# Tuning a nanobody against an ASCH domain-containing protein

The target is an ASCH domain-containing protein from Bacteria candidate phyla: MKTIYFTVGEPYKSLILQGKKTVEGRLCKGKFSELQVGDFLQFQDTGECLEIIALTHYPSFKAMLENEGLKHTLPGITEIDHGREVYYQFYTPEEEKTFGVLAISIRLKTT

The starting binder is a nanobody (VHH): DVQLQASGGGSVQAGGSLRLSCVASQNILDLIFIGWYRQVPGSQRERVALIIFGIELYAGSVEGRFTISRDNAKNSIYLQMNNLKPEDSAVYYCRALTGDSYWGQGTQVTVSS

The two are predicted to dock like this:
Amino acid sequence: MKTIYFTVGEPYKSLILQGKKTVEGRLCKGKFSELQVGDFLQFQDTGECLEIIALTHYPSFKAMLENEGLKHTLPGITEIDHGREVYYQFYTPEEEKTFGVLAISIRLKTT
Amino acid sequence: DVQLQASGGGSVQAGGSLRLSCVASQNILDLIFIGWYRQVPGSQRERVALIIFGIELYAGSVEGRFTISRDNAKNSIYLQMNNLKPEDSAVYYCRALTGDSYWGQGTQVTVSS
Repeated sequence: MKTIYFTVGEPYKSLILQGKKTVEGRLCKGKFSELQVGDFLQFQDTGECLEIIALTHYPSFKAMLENEGLKHTLPGITEIDHGREVYYQFYTPEEEKTFGVLAISIRLKTT
Repeated sequence: DVQLQASGGGSVQAGGSLRLSCVASQNILDLIFIGWYRQVPGSQRERVALIIFGIELYAGSVEGRFTISRDNAKNSIYLQMNNLKPEDSAVYYCRALTGDSYWGQGTQVTVSS
């Protein structure tokens, strides 16, 4: 069991803490490629800790958004193509093809 | 719906500066992202500068020359364009994403050599 530090920008950090965003999407590379169910994600800036309850691999962000649902990944966004565009601000289609996408199902760790 | 009103375009010689403004009809802190795109005839609109998740992203061709900024009290964003080049000539659009995507009217920037 390990803890991985990460950051998430607003509004999505607050939505995670409220339990409204339950799936975090990342390229399956670097520290995220080593995750296991039961590992923790911790906000680097404020320290809240999230339990990883499931990990699902997808070939693309589109596939992740279709199968996990916009309401769980990007609450407030209403079209898959706009959701894809949010991820493509940070990732390239080439990186997506190379590494694939990891859907990280999370819940706030209770103390 | 988000309404976006862009202004500040014009003509300038190479090496010059312009400042674009965009006023949003709702609180810009509630938007997923807001920023500037540009389009040359015959091409797709391309991202120039964007504020998303509290960070600023720039197209590589403008990094170091353009600066996006915001004034939350005025629900406004700005694009300061310095050291302008002829290849920066385009129609510039303000864009916001929330539940849906919204575009402002274009403003022409023309840079002559």

Residues are numbered sequentially along each chain, not by an antibody scheme. The site on the target comprises Y12, H82, E85, V86, Q89 and F90 in helices, and G9, E10, G76, I77 and T78 in loops. All structures and binding effects here are computed, and none is measured.

Every mutation is in the nanobody, and each mutant is built on, and compared with, the best design so far.

## 1. F53M

Problem: F53, in CDR2, rests against target G9, P11, Y12, V86 and F90. What does F53M do?

Solution: Predicted binding is improved, and the mutation is kept. M53 retains target G9, Y12 and F90 but gives up P11 and V86, while nanobody I55 loosens its contact with F90. Fewer contacts do not explain a gain; perhaps a flexible hydrophobic chain fits more comfortably than a rigid ring.

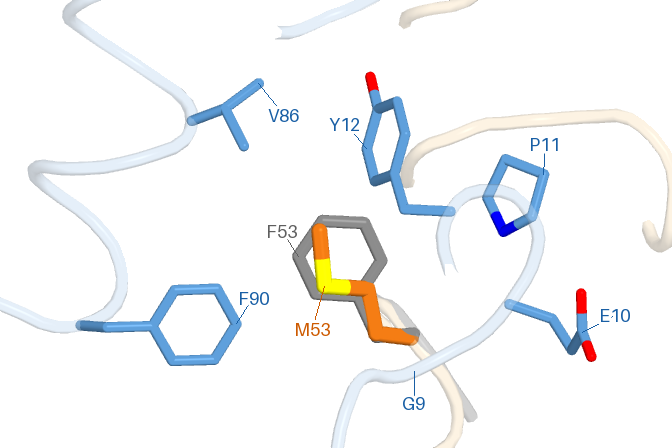
F53M, with the old side chain in gray, the new one in orange, and target residues including G9, Y12 and F90 in blue. Throughout, dashed lines are the polar contacts of just the one model drawn; the description keeps to bonds found in a majority of the models.

## 2. S101H

Problem: S101, in CDR3, lies against target H82. How does the larger ring of S101H fare?

Solution: The mutant ranks lower and is dropped. H101 still meets target H82, so the contacts give no clear cause. The position may have little room for bulk.

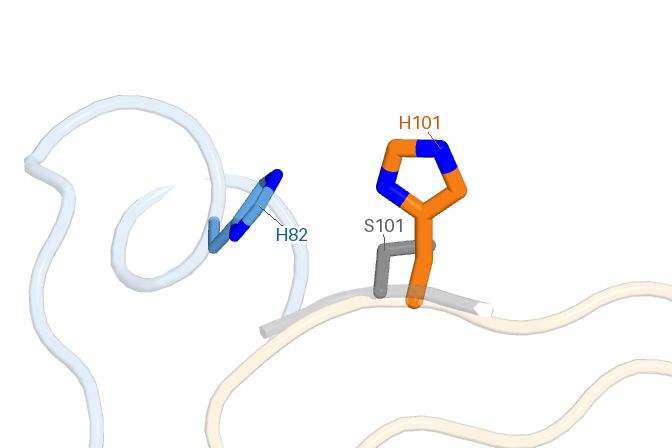
S101H beside target H82.

## 3. I55M and L97V

Problem: I55, in CDR2, grazes target F90, and L97, in CDR3, packs against target H82. What follows from I55M with L97V?

Solution: Predicted binding is sharply reduced, and neither mutation is kept. The model cannot place the nanobody reliably. Valine may be too short to replace leucine, but the two effects cannot be separated.

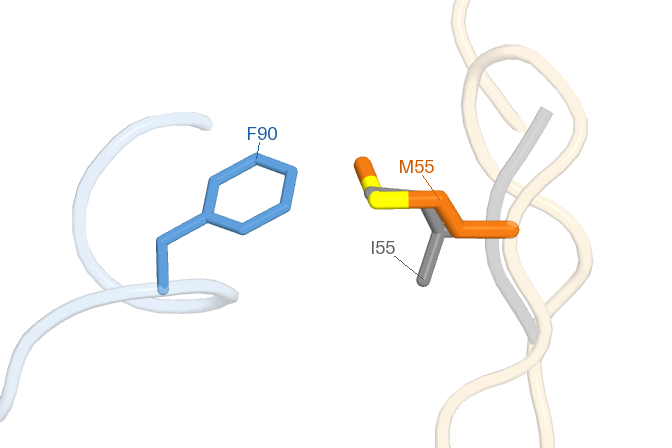
I55M near target F90, with the mutant laid onto the earlier design's pose.

## 4. L57S

Problem: L57, in CDR2, leans on target Q89. What happens with the small, polar side chain of L57S?

Solution: The mutant falls far behind in the prediction and is discarded. No dependable binding arrangement emerges. Serine probably removes nonpolar surface that covers the target helix or supports CDR2.

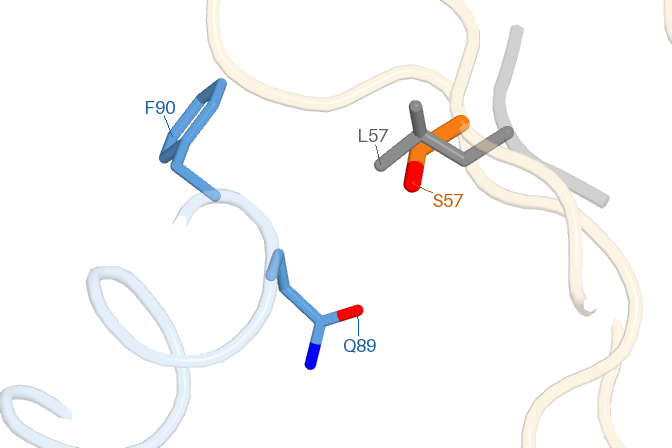
L57S with target Q89 and F90.

## 5. I55P and L97I

Problem: Nanobody I55 lightly brushes target F90, while L97 sits against target H82. How do I55P and L97I perform together?

Solution: The pair is predicted to impair binding severely and is dropped. The nanobody's placement is uncertain. Proline could distort CDR2, and isoleucine branches closer to the backbone than leucine does; either might be responsible.

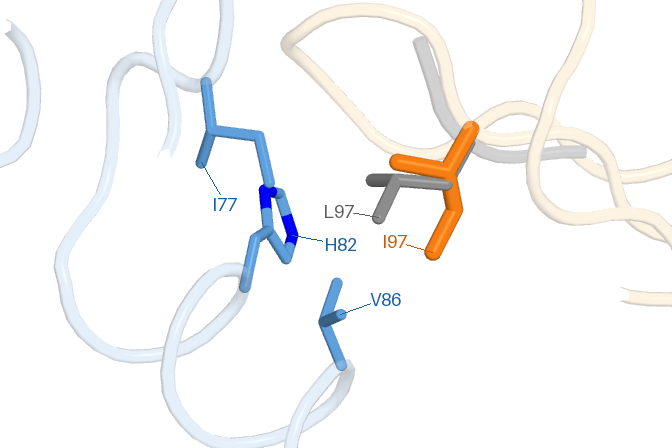
L97I near target I77, H82 and V86, with the mutant laid onto the earlier design's pose.

## 6. L97K

Problem: L97 offers target H82 a nonpolar surface, with the acidic target E85 nearby. What does the positive charge of L97K bring?

Solution: The modelled interaction gets much weaker, so leucine stays. No trustworthy complex is found. Lysine likely loses leucine's close fit, and a charge is costly to bury even near an acid.

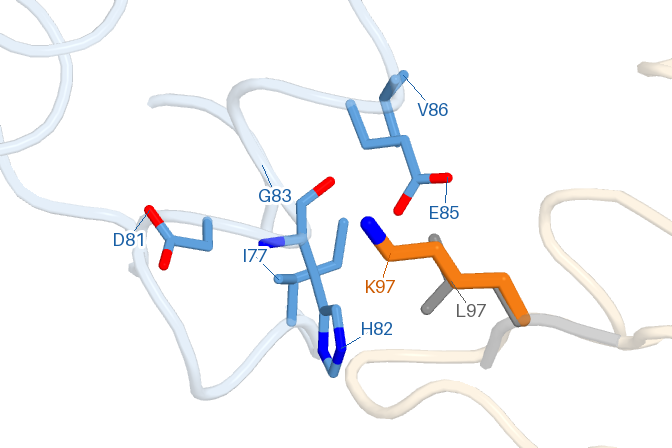
L97K near target I77, H82, E85 and V86, with the mutant laid onto the earlier design's pose.

## 7. L31F and I32V

Problem: In CDR1, L31 has no lasting contact with the target, while I32 touches target P11, Y12 and I77. What is the effect of L31F with I32V?

Solution: This mutant comes out ahead in the prediction, and both mutations are carried forward. F31 just reaches target P11, and V32 nestles against target Y12, I77 and V86. The smaller valine may seat better in this hydrophobic patch, though neither mutation can be credited alone.

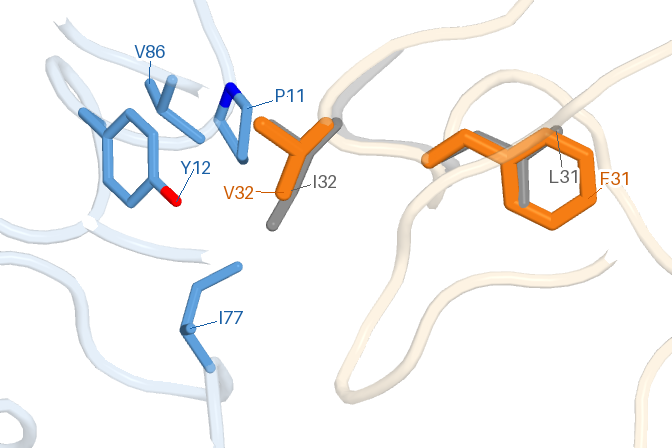
I32V and L31F with target P11, Y12, I77 and V86.

## 8. S101A

Problem: Nanobody S101 contacts target H82. What comes of removing its hydroxyl with S101A?

Solution: The modelled interaction gets stronger, and this becomes the best design so far. A101 keeps the contact with target H82, and nanobody F33 now rests on target E85. Taken with the histidine mutant, this suggests that a small nonpolar side chain suits position 101.

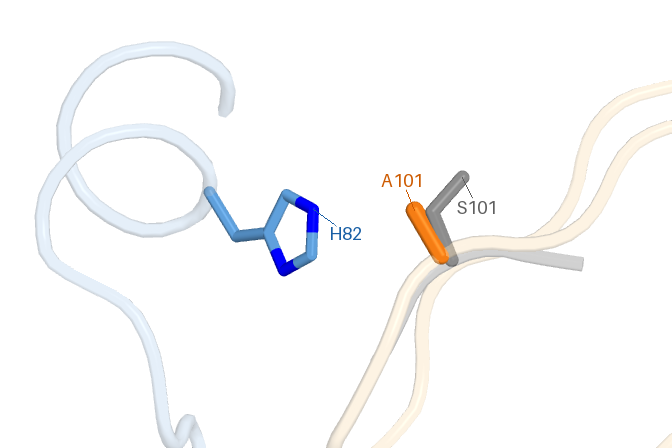
S101A beside target H82.

## 9. L57F and D100H

Problem: Nanobody L57 lies on target Q89, and D100, in CDR3, now hydrogen-bonds to target H82. How does L57F with D100H compare?

Solution: Predicted binding is reduced, and the pair is set aside. F57 contacts target F90 instead, and H100 bonds to target T78. Nanobody F33 gains target Q89, while I55 loses target F90. The new contacts may not repay the old ones, but either mutation could be the cause.

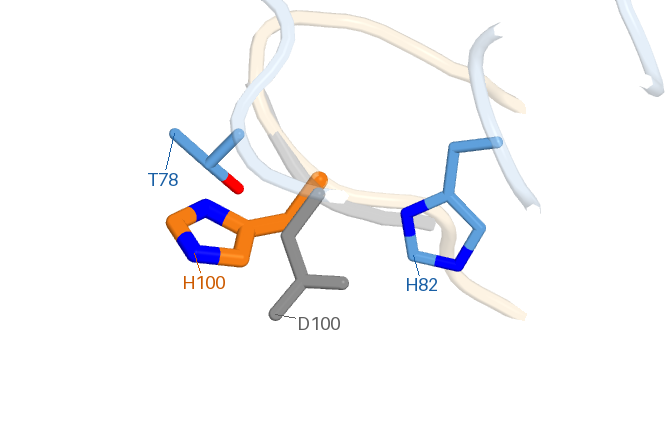
D100H with target T78 and H82.

## 10. V32I and M53D

Problem: Nanobody V32 touches target Y12, and M53 touches target G9, Y12 and F90. What results from V32I with M53D?

Solution: The mutant ranks far lower and is dropped. I32 still meets target Y12. D53 keeps target G9 and F90 and bonds to the G9 backbone, but loses Y12. Elsewhere, nanobody I55 leaves target F90, G99 loses its backbone-to-backbone bond with target T78, and D100 its bond with target H82. Since isoleucine is the starting residue, the charge beside aromatic rings is the likelier cause, though it is not tested alone.

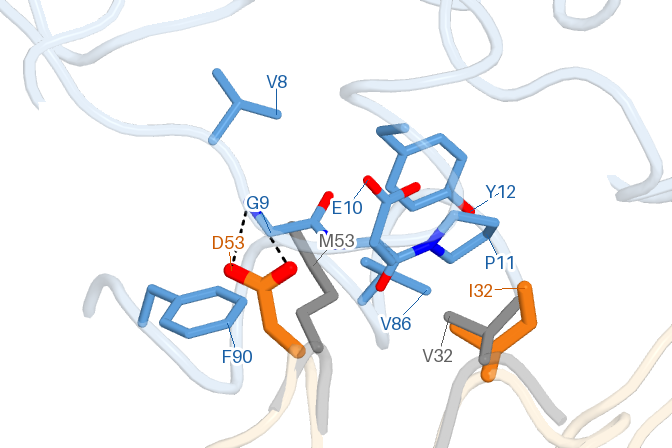
M53D and V32I with target residues including G9, Y12 and F90.

## 11. F33V and D100G

Problem: F33, in CDR1, packs against target E85, and nanobody D100 bonds to target H82. What happens when both shrink, as F33V and D100G?

Solution: Predicted binding drops steeply, and neither is kept. V33 only skims target V86, and G100 scarcely reaches target T78 and H82. Nanobody I52 gains target V86 and L97 gains target E85, while I55 loses target F90. Giving up both a ring and a hydrogen bond probably outweighs these adjustments.

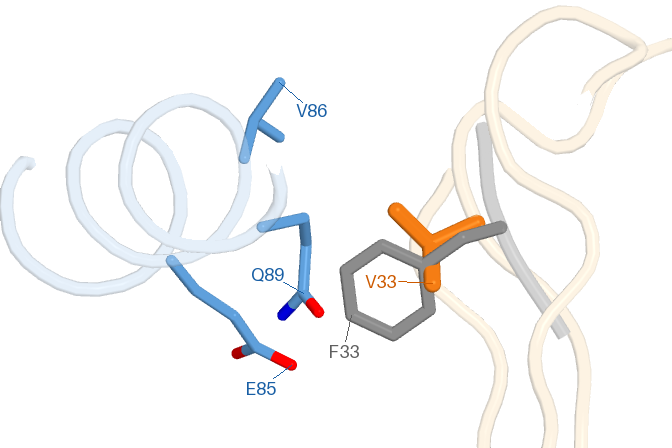
F33V with target E85, V86 and Q89.

## 12. L97F

Problem: Nanobody L97 packs against target H82. How does an aromatic ring do here, as L97F?

Solution: The mutation is predicted to impair binding greatly and is discarded. The model settles on no convincing pose. Hydrophobicity alone seems insufficient, and the ring may not fit the space leucine fills.

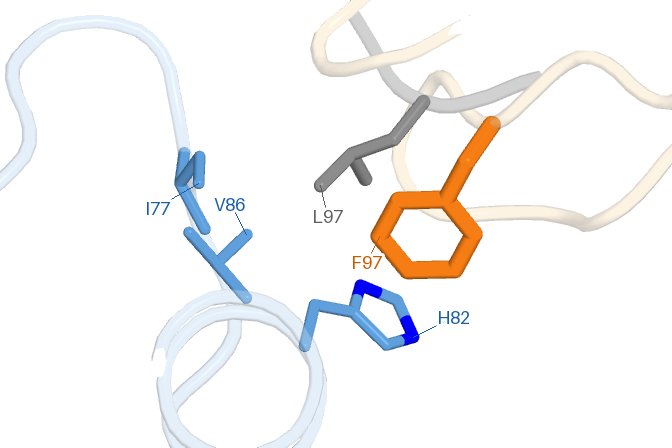
L97F with target I77, H82 and V86.

## 13. F33L and L57I

Problem: Nanobody F33 rests on target E85, and L57 on target Q89. What do F33L and L57I do together?

Solution: They come out far behind in the prediction and are dropped. L33 contacts target Q89 instead of E85, and I57 touches target Q89 and F90. Nanobody I52 gains target V86, but D100 loses its bond to target H82. Both mutants lacking F33 fare badly, which hints that its ring matters, although each carries a second mutation.

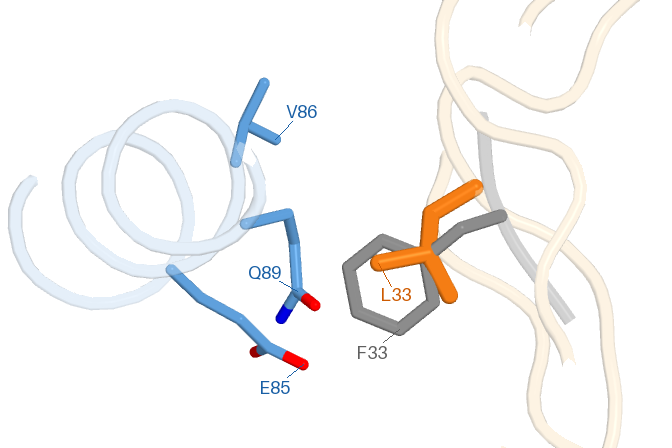
F33L with target E85, V86 and Q89.

## 14. L50V

Problem: L50, in CDR2, sits against target Q89. What does shortening it with L50V change?

Solution: Predicted binding is essentially unchanged, and L50 stays. V50 hardly reaches target Q89, nanobody L57 picks up target F90, and D100 loses its bond to target H82. The shifts may offset each other, or these contacts may count for little.

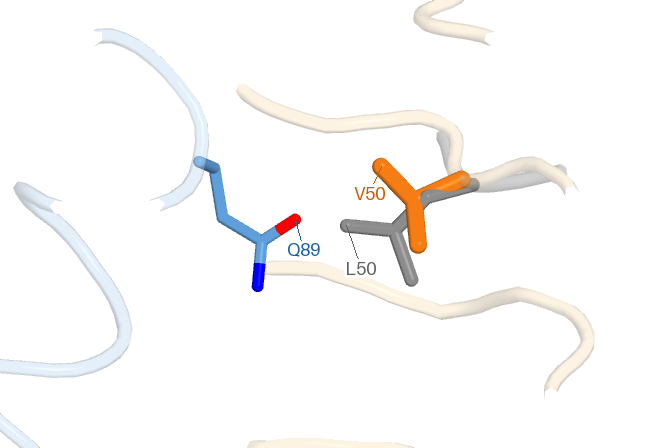
L50V beside target Q89.

## 15. R95N

Problem: R95, in CDR3, forms a salt bridge with target E85. How does the neutral amide of R95N fare?

Solution: The modelled interaction becomes much weaker, so arginine remains. N95 makes no persistent contact with the target. Asparagine lacks both the reach and the charge, which points to the salt bridge as an anchor.

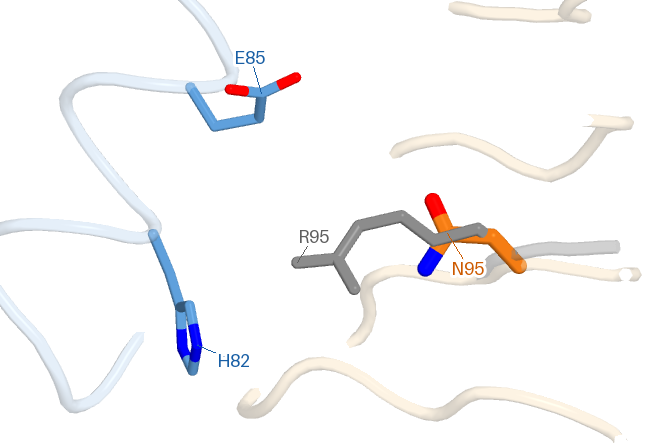
R95N with target H82 and E85.

## 16. I52R

Problem: I52, in CDR2, lies against target Q89 and F90. What is the effect of the long, charged side chain of I52R?

Solution: The mutant ranks far lower and is not kept. Its position on the target cannot be predicted reliably. Arginine probably crowds a spot suited to compact nonpolar packing, with no acid among isoleucine's partners to balance the charge.

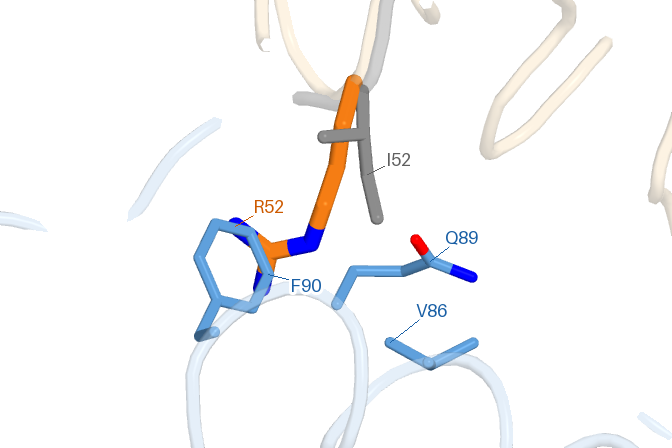
I52R near target V86, Q89 and F90, with the mutant laid onto the earlier design's pose.

## 17. L97I

Problem: Nanobody L97 contacts target H82. What does L97I, a change of branching only, do by itself?

Solution: Predicted binding is greatly reduced, and leucine is retained. I97 meets target I77 and E85 instead of H82. Nanobody V32 gains target I77 and F33 gains target Q89, while I55 loses target F90. Together with the other substitutions here, this suggests that leucine's particular shape is needed against target H82.

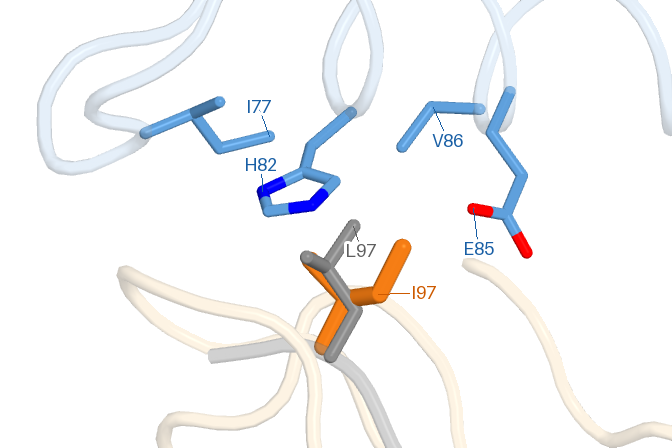
L97I with target I77, H82, E85 and V86.

## 18. V32S

Problem: Nanobody V32 packs against target Y12. What happens when V32S puts a hydroxyl there?

Solution: The mutation is predicted to impair binding heavily and is dropped. S32 hydrogen-bonds to target Y12, but that apparently cannot replace nonpolar packing. A polar group must shed water to make such a bond, so its net gain can be small.

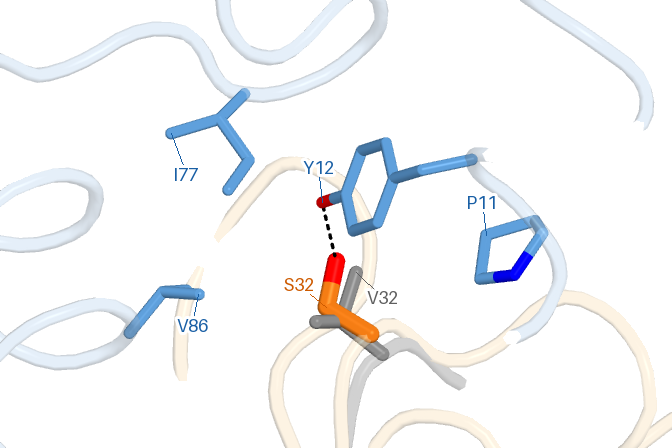
V32S with target P11, Y12, I77 and V86.

## 19. G99N

Problem: G99, in CDR3, hydrogen-bonds through its backbone to target T78, including to that residue's backbone. What does adding a side chain with G99N do?

Solution: The mutant ranks about level, and G99 stays. N99 makes the same bonds to target T78. Because they use the nanobody's main chain, the side chain probably matters little as long as the loop keeps its shape.

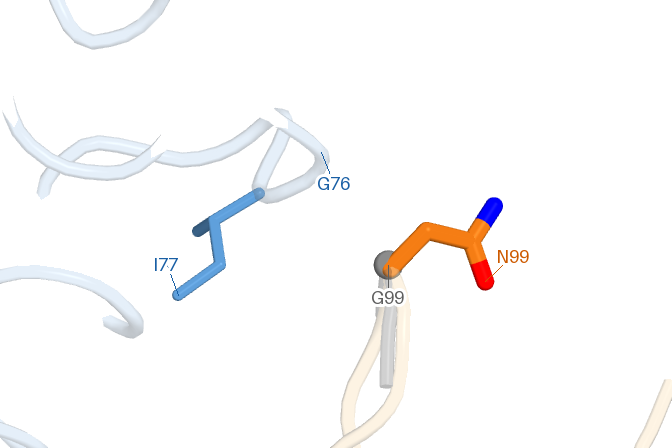
G99N with target G76 and I77.

## The best design

The overall best is mutant 8, which carries L31F, I32V, F53M and S101A. It ranks far higher than the start, and its interface is predicted with confidence.

Its sequence is: DVQLQASGGGSVQAGGSLRLSCVASQNILDFVFIGWYRQVPGSQRERVALIIMGIELYAGSVEGRFTISRDNAKNSIYLQMNNLKPEDSAVYYCRALTGDAYWGQGTQVTVSS

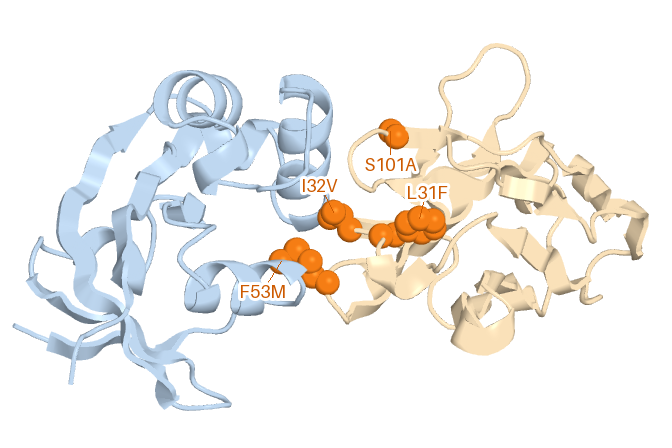
The final complex, with the target in pale blue, the nanobody in pale orange, and side chains that differ from the start as orange spheres.

## What this target wants from a binder

Along the target helix bearing H82 and E85, the predictions favor leucine at nanobody position 97, arginine at 95 for the salt bridge, and a small alanine at 101. Nanobody F33 on target E85 and D100 on target H82 also look worth keeping, though neither is mutated alone.

Around target Y12, Q89 and F90, they favor nonpolar nanobody side chains: valine at 32 (introduced with F31), methionine at 53, isoleucine at 52 and leucine at 57. Nanobody framework residues Y37 and R47 add hydrogen bonds to target Q89 but are untested. Position 99 holds target T78 through its backbone and tolerates asparagine, while position 50 tolerates valine.

The predictions argue against polar or charged groups in the nonpolar contacts, extra bulk at 101, loss of the salt bridge, and every tested replacement for L97, even its isomer.